Substitutions in a nanobody against a NinX family protein

The target is a phage protein of the NinX family from Paraburkholderia, possibly one domain of it: MYVDELKGAWLDYWVGRAEGDSNLKMPLESAPDRKYSSDAALAKPIIDRQRIYIGSICDAELGNQSIACIGETDGRHLPLSADCFCLGDTDLEAAMRCYVYRTYGPDVA

The starting nanobody, numbered sequentially along its chain: QVQLVESGGGLVQAGGSLRLSCTASGRTDDISNMAWFRQAPGKEREFLATVILRINLTYYMDSVKGRFTISRDKGKNTVYLQMDSLKPEDTAVYYCTAYESYGKGGLYWGQGTQVTVSS

Structure prediction before any mutation:
């Protein structure tokens, strides 16, 4: 599965794997307990720990999107040396895709 | 090991245009983005624009948005910076950069190309 296509329960599953969550199950029949991509209280510790930058863009084809990346920033602009860029329909989706991308690369099994 | 070769710099009158190009060679498979920076004499290095290769997204600093356009040629690992409506304050050495992904942390710099905008 490409990280750029992860959303909802599958995104939450892979974030949970990256966090080392116990009793984690594939979301074939039920969603994971922790909804990282929609619960700011769960996502914020990850965002802070990983120093994920979140911004917004307006793309001609995709419209308004959240963008996330990991890297060094001067606190005023997008990072000057950054990688793991991911888009999302929401800030948390972009940020959690960014974390999964950093941890596992662009394609999760 | 990525090598970056810039070209297209030179002397131009205010209001004029230049197109810079940068070609990446070597081990280019892990490059996550390519970008343009500049450094004027006595000033700090300034980020201008980037193209994020995986998602083909461009991003610009406000100071150059609308005047500069970054683009790429997928087949040649080449990025361009089209600079229009040039001003004397755009005078600088322009650098191409490439950043490696997956925590490898490699940031590669070209040698730079001089752009001089006369009034």
């Amino acid at each position: 599965m490409y990280v750029d296509e992860l959303k909802g329960a599958w995104l939450d599953y892979w974030v949970g794997r990256a966090e080392g969550d116990s009793n984690l199950k594939m979301p074939l029949e039920s969603a994971p307990d922790r909804k990282y991509s929609s619960d700011a209280a769960l996502a914020k510790p990850i965002i802070d720990r990983q120093r994920i930058y979140i911004g917004s863009i307006c793309d001609a084809e995709l419209g308004n999107q959240s963008i996330a990346c990991i890297g060094e920033t001067d606190g005023r602009h997008l990072p000057l040396s950054a990688d793991c860029f991911c888009l999302g329909d929401t800030d948390l989706e972009a940020a959690m895709r960014c974390y999964v991308y950093r941890t596992y690369g662009p394609d999760v099994a | 090991q990525v090598q970056l070769v810039e070209s297209g710099g030179g002397l131009v009158q205010a209001g004029g245009s230049l197109r810079l190009s940068c070609t990446a060679s070597g081990r280019t498979d892990d490059i996550s983005n390519m970008a343009w920076f500049r450094q004027a004499p006595g000033k700090e290095r300034e980020f201008l624009a980037t193209v994020i290769l995986r998602i083909n997204l461009t991003y610009y600093m406000d100071s150059v948005k609308g005047r500069f356009t970054i683009s790429r040629d997928k087949g040649k690992n080449t990025v361009y910076l089209q600079m229009d409506s040039l001003k004397p304050e755009d005078t600088a050495v322009y650098y191409c950069t490439a950043y490696e992904s997956y925590g490898k942390g490699g940031l590669y710099w070209g040698q730079g190309t001089q752009v001089t905008v006369s009034s």

All structures and binding outcomes here come from computation, not measurement.

What follows from Leu57→Ile in the nanobody's CDR2, where leucine rests against target Ile57 and Leu87? The substitution is predicted to improve binding and joins the parent sequence, on which subsequent trials build. Isoleucine keeps both contacts and adds target Asp59, perhaps because its branching fits better. Elsewhere, binder Phe47 reaches target Leu78, and binder Ser101 gains hydrogen bonds to target Asp83 and Tyr101.

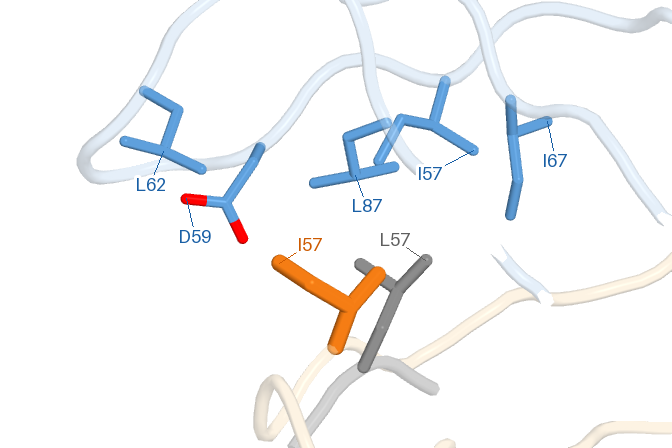
Leu57→Ile, with the old side chain gray, the new one orange and target residues, including Ile57, Asp59 and Leu87, blue. Here and below, any dashes link polar atoms that lie close in one sampled model; the discussion ignores those that don't recur across predictions.

Binder Ser32 hydrogen-bonds to target Asp83, while binder Tyr102 bonds to target Asp83 and Tyr104 and lies against Tyr104 and Gly105. What do Ser32→Asp and Tyr102→Trp do together? Predicted binding hardly changes, so the parent sequence stays. The aspartate only grazes the target, and the tryptophan covers target Tyr101, Arg102, Tyr104 and Gly105. This broader packing may offset the lost hydrogen bonds, which include those of binder Ser101.

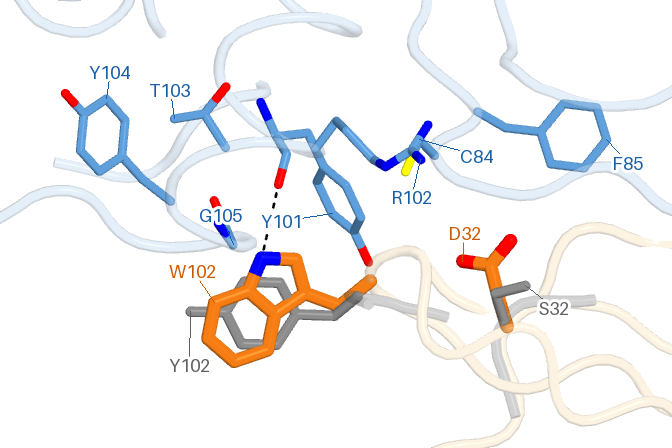
Ser32→Asp and Tyr102→Trp with target Phe85, Tyr101 and Tyr104.

What if Ser32→Asp comes with Arg54→Leu instead? Besides the serine's bond to target Asp83, this involves the arginine's salt bridge to target Asp4, hydrogen bond to the target Phe85 backbone and packing against target Tyr101. The pair is predicted to impair binding severely and is dropped. No reliable complex emerges. Since Ser32→Asp is tolerated in the previous pairing, losing arginine is the likelier cause.

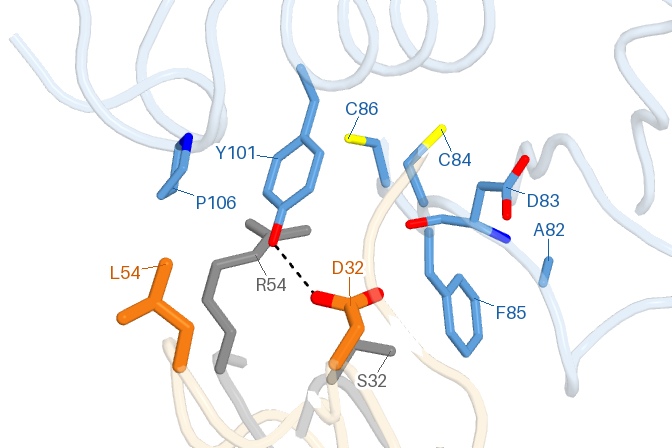
Ser32→Asp and Arg54→Leu with target Asp83, Phe85 and Tyr101.

How does Ile55→Trp fare, at a CDR2 position touching target Leu87? It is predicted to impair binding greatly, and isoleucine stays. The nanobody cannot be placed with confidence, possibly because the bulky indole ring finds no room beside that leucine.

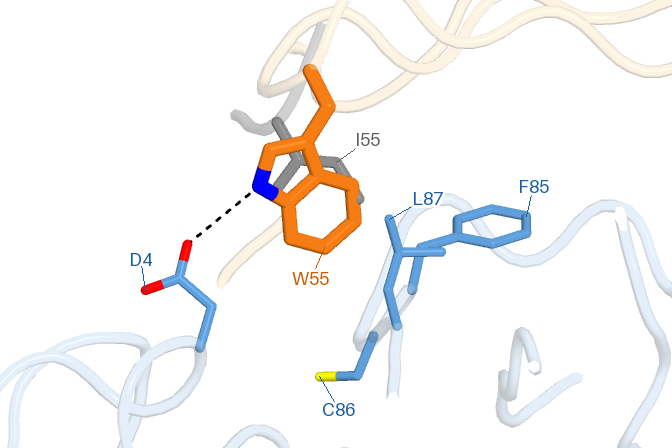
Ile55→Trp with target Asp4, Phe85 and Leu87.

In CDR3, Tyr99 leans on target Ser81. What is the effect of Tyr99→Ser? Binding is predicted to stay about level, and the substitution is not kept. Serine just brushes target Ala82, binder Ser32 and Ser101 lose their hydrogen bonds, and binder Leu107 settles against target Ser81, perhaps standing in for the ring.

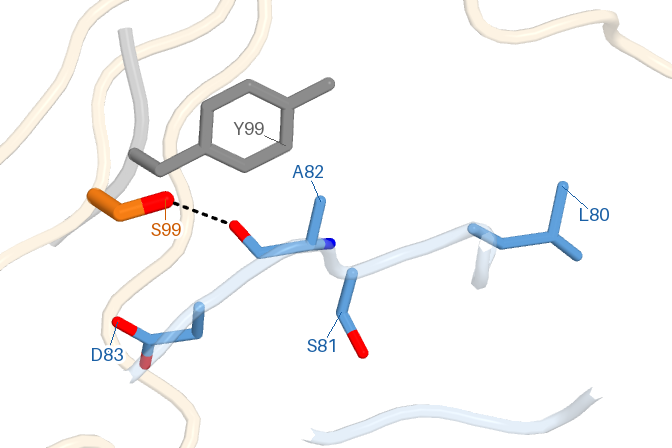
Tyr99→Ser with target Ser81 and Ala82.

What about Tyr59→Leu, replacing a CDR2 ring that contacts target Ile57 and Leu78? This trial leaves predicted binding much the same and the parent sequence unchanged. Leucine meets target Ile67 and Leu78, so an aliphatic group seems adequate in this pose. Binder Asn33 gains a hydrogen bond to the target Ala82 backbone, while Ser101 of the binder loses its bonds.

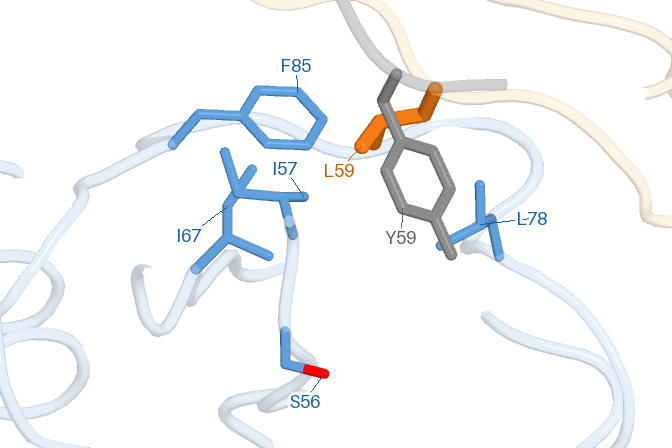
Tyr59→Leu with target Ile57, Ile67 and Leu78.

What does Arg54→Val do alone, given the arginine's contacts with target Asp4, Phe85 and Tyr101? It is predicted to impair binding sharply and is discarded. The model finds no trustworthy arrangement, probably because short, nonpolar valine can supply neither the salt bridge nor a side-chain hydrogen bond.

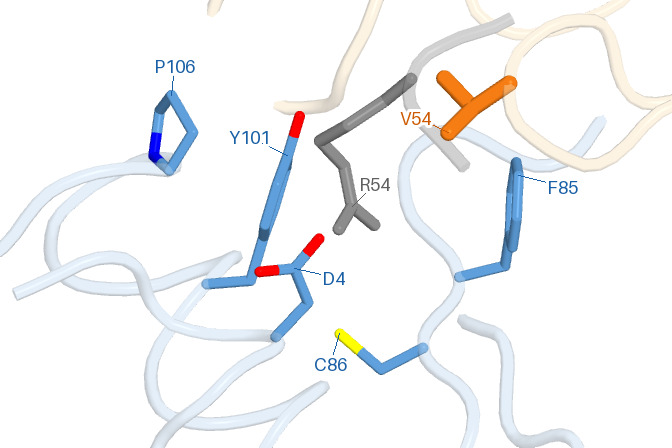
Arg54→Val with target Asp4, Phe85 and Tyr101.

Arg54→Lys changes the partner of target Asp4, and Tyr99→Phe removes a hydroxyl beside target Ser81. How do they fare? Together they are predicted to impair binding heavily, and neither is kept. The bound position becomes uncertain. Because binder position 99 tolerates even serine, lysine is the main suspect: positive charge may be insufficient without arginine's reach and flat, hydrogen-bonding guanidinium group.

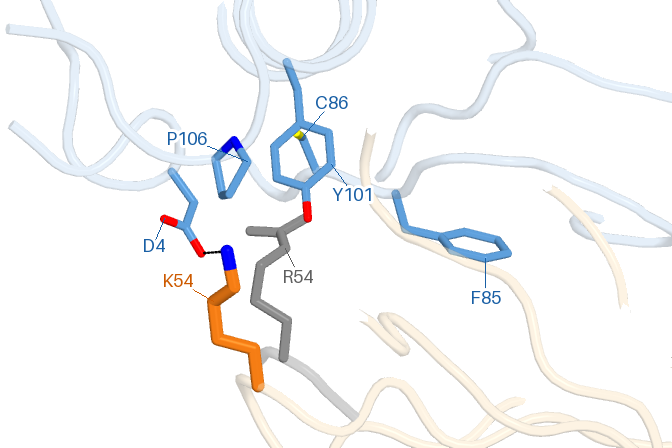
Arg54→Lys with target Asp4, Phe85 and Tyr101.

Binder Asn33 and Ile52 both touch target Phe85. What comes of Asn33→Tyr with Ile52→Val? The combination is predicted to impair binding and is set aside. There is no dependable pose to inspect. Tyrosine might crowd the target's ring or valine might leave a gap, but the trial cannot separate the two.

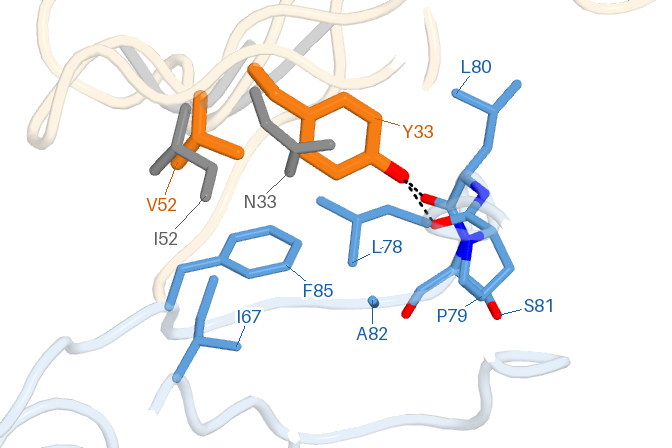
Asn33→Tyr and Ile52→Val with target Leu80, Ala82 and Phe85.

What happens with Leu107→Met, where the CDR3 leucine skims target Ser81? No appreciable change in binding is predicted, and leucine remains. Methionine makes no lasting contact. Binder Ser101 again loses its hydrogen bonds without evident cost, suggesting that they contribute little.

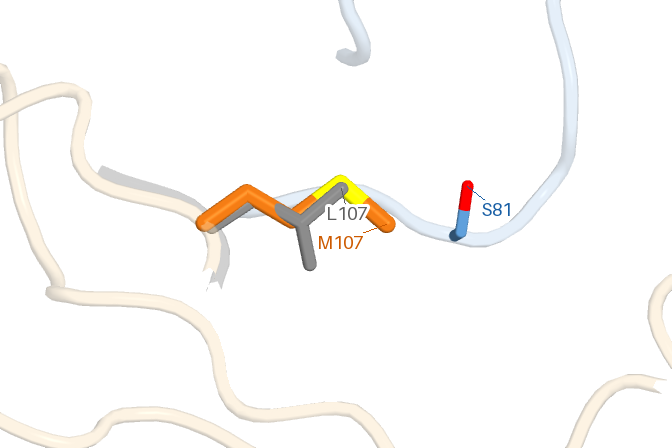
Leu107→Met with target Ser81.

Binder Ser101 hydrogen-bonds to target Asp83 and Tyr101, whereas binder Gly103 has no regular partner. How do Ser101→Gly and Gly103→Arg turn out? Predicted binding is essentially unchanged, so neither is adopted. The new glycine lightly touches target Asp83, and the arginine grazes target Asp83 and Arg102, apparently too loosely to form a useful charge pair.

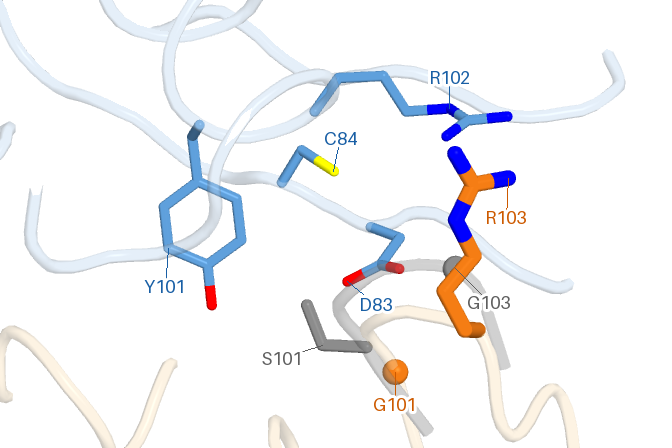
Ser101→Gly and Gly103→Arg with target Asp83, Tyr101 and Arg102.

What if Ser101→Gly, at that same contact with target Asp83 and Tyr101, accompanies Leu107→Glu near target Ser81? This pair is predicted to improve binding greatly, and both enter the parent sequence. The glycine makes only faint contact and the glutamate nothing stable, but the nanobody shifts. Binder Asn33 leaves target Phe85 to hydrogen-bond with the target Leu80 backbone, binder Phe47 moves from target Leu78 to His77, and binder Ile55 gains target Phe85. Binder Ser32 releases target Asp83.

The gain may come from this new seating, since the substituted residues' own contacts do not explain it. Glycine brings no gain in the previous pairing, which points to glutamate or the combination, though neither substitution is tested alone.

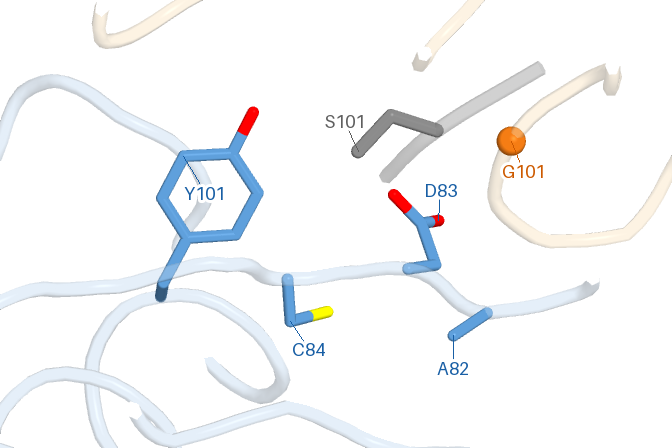
Ser101→Gly with target Ala82, Asp83 and Tyr101.

Binder Ile52 still touches target Phe85, and binder Tyr59 now lies against target His77 and Leu78. What results from Ile52→Phe with Tyr59→Met? They are predicted to impair binding badly and are dropped. No convincing complex is modelled. Crowding at target Phe85, loss of the tyrosine ring, or both could be responsible.

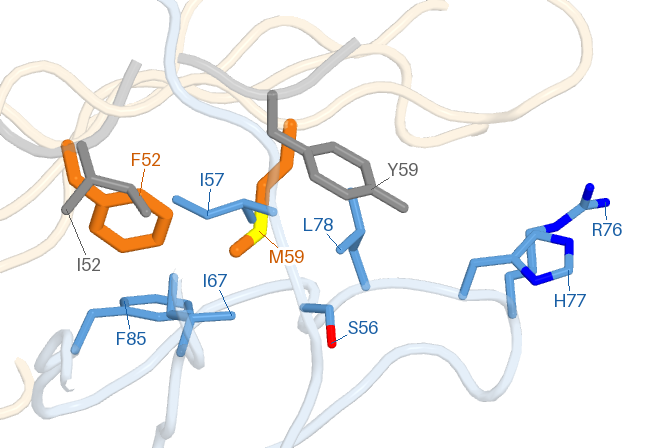
Ile52→Phe and Tyr59→Met with target His77, Leu78 and Phe85.

How about Thr58→Pro with Gly101→Lys, when the threonine has no consistent contact and the glycine brushes target Ala82 and Asp83? The two are predicted to improve binding and are carried forward. Proline just reaches target Asp59, and lysine lies against target Asp83. Binder Ser32 and Asn33 engage target Leu80, and the binder Glu100 backbone bonds to target Ser81. In exchange, binder Ile57 loses target Ile57 and Asp59, and binder Tyr102 loses its bond to target Asp83. Proline may stiffen CDR2, and lysine may suit its acidic neighbor even without a modelled salt bridge, but their shares are unknown.

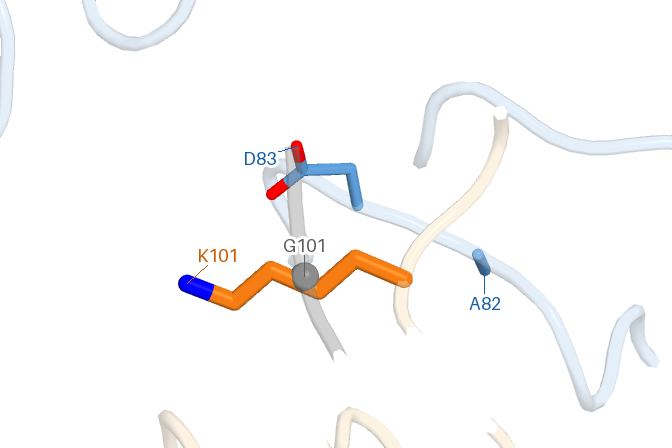
Gly101→Lys with target Ala82 and Asp83.

In CDR2, Thr50 contacts target Leu80 and Ile52 contacts target Phe85. What do Thr50→Val and Ile52→Asn bring? They are predicted to impair binding strongly, so the parent sequence stands. Both new residues keep those partners, yet the contacts just gained by binder Ser32, Asn33 and Glu100 disappear. A polar amide may be a poor match for the target's phenyl ring, although valine could also contribute.

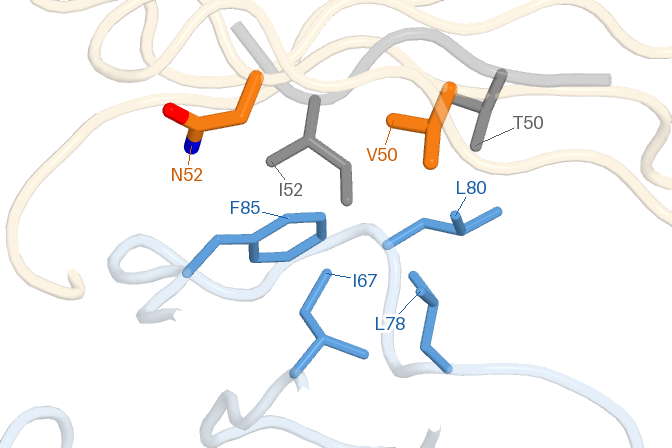
Thr50→Val and Ile52→Asn with target Leu80 and Phe85.

Binder Ser32 now bonds to the backbone of target Leu80 and Ala82, and binder Arg54 still holds target Asp4, Phe85 and Tyr101. What follows from Ser32→Leu with Arg54→Gly? This pairing is predicted to impair binding severely and is not kept. The nanobody has no credible placement, plausibly because both positions lose their hydrogen-bonding side chains.

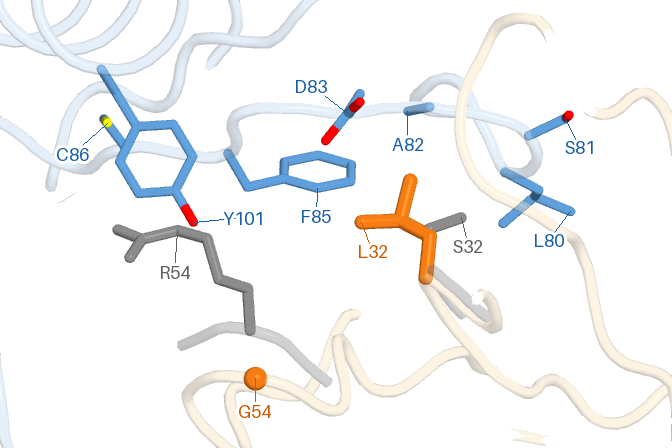
Ser32→Leu and Arg54→Gly, laid onto the parent sequence's pose, with target Leu80, Ala82 and Phe85.

How does Tyr59→Leu fare in the present parent sequence, where the ring meets target His77 and Leu78? Here it is predicted to impair binding greatly, and tyrosine stays. Leucine contacts target Ile57 and Leu78 but misses His77. Binder Phe47 also loses that histidine, and binder Ser32 and Asn33 lose contacts with target Leu80. The same substitution is neutral in the earlier setting, so the shifted pose appears to depend more on the ring.

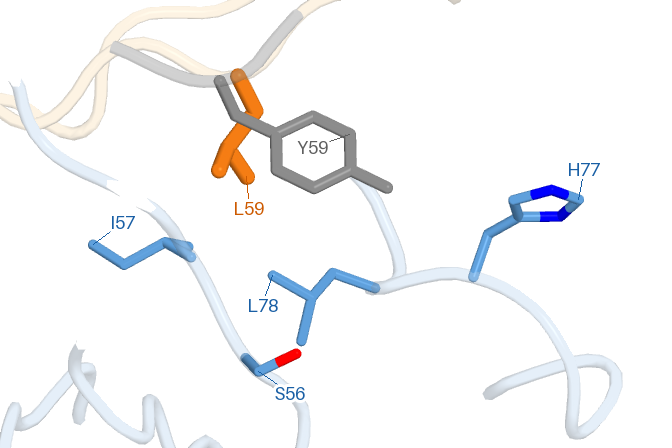
Tyr59→Leu with target Ile57, His77 and Leu78.

The best design overall carries Leu57→Ile, Thr58→Pro, Ser101→Lys (by way of glycine) and Leu107→Glu, which together are predicted to improve binding greatly over the start, with a confidently modelled interface. Its sequence is: QVQLVESGGGLVQAGGSLRLSCTASGRTDDISNMAWFRQAPGKEREFLATVILRINIPYYMDSVKGRFTISRDKGKNTVYLQMDSLKPEDTAVYYCTAYEKYGKGGEYWGQGTQVTVSS

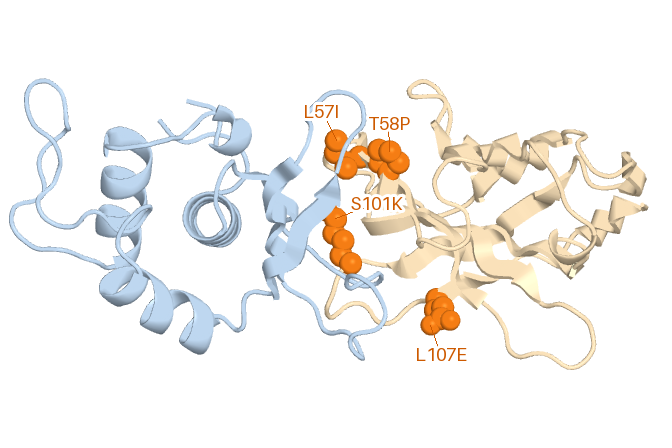
The whole final complex, with the target pale blue, the binder pale orange and side chains that differ from the start as orange spheres.

The predictions favor a binder with arginine at position 54, joining target Asp4, the Phe85 backbone and Tyr101. Around it they favor medium-sized hydrophobic side chains, with binder Ile52, Ile55 and Ile57 covering target Phe85 and Leu87. In the final pose, the binder's aromatic Tyr59 and Phe47 meet target His77, while binder Asn33, Phe37, Phe47, Thr50 and Tyr99 surround target Leu80. The binder's small, polar Ser32 bonds to that loop's backbone, and its Tyr102 bonds to target Glu72 and Ala82. Binder Pro58, Lys101 and Glu107 are also favored, though only on evidence from paired substitutions.

The predictions argue against replacing binder Arg54, even with lysine, against tryptophan at 55, and against leucine at 59 in the final pose. Less certainly, since each comes with a second substitution, they also disfavor smaller, bulkier or polar replacements for binder Ile52.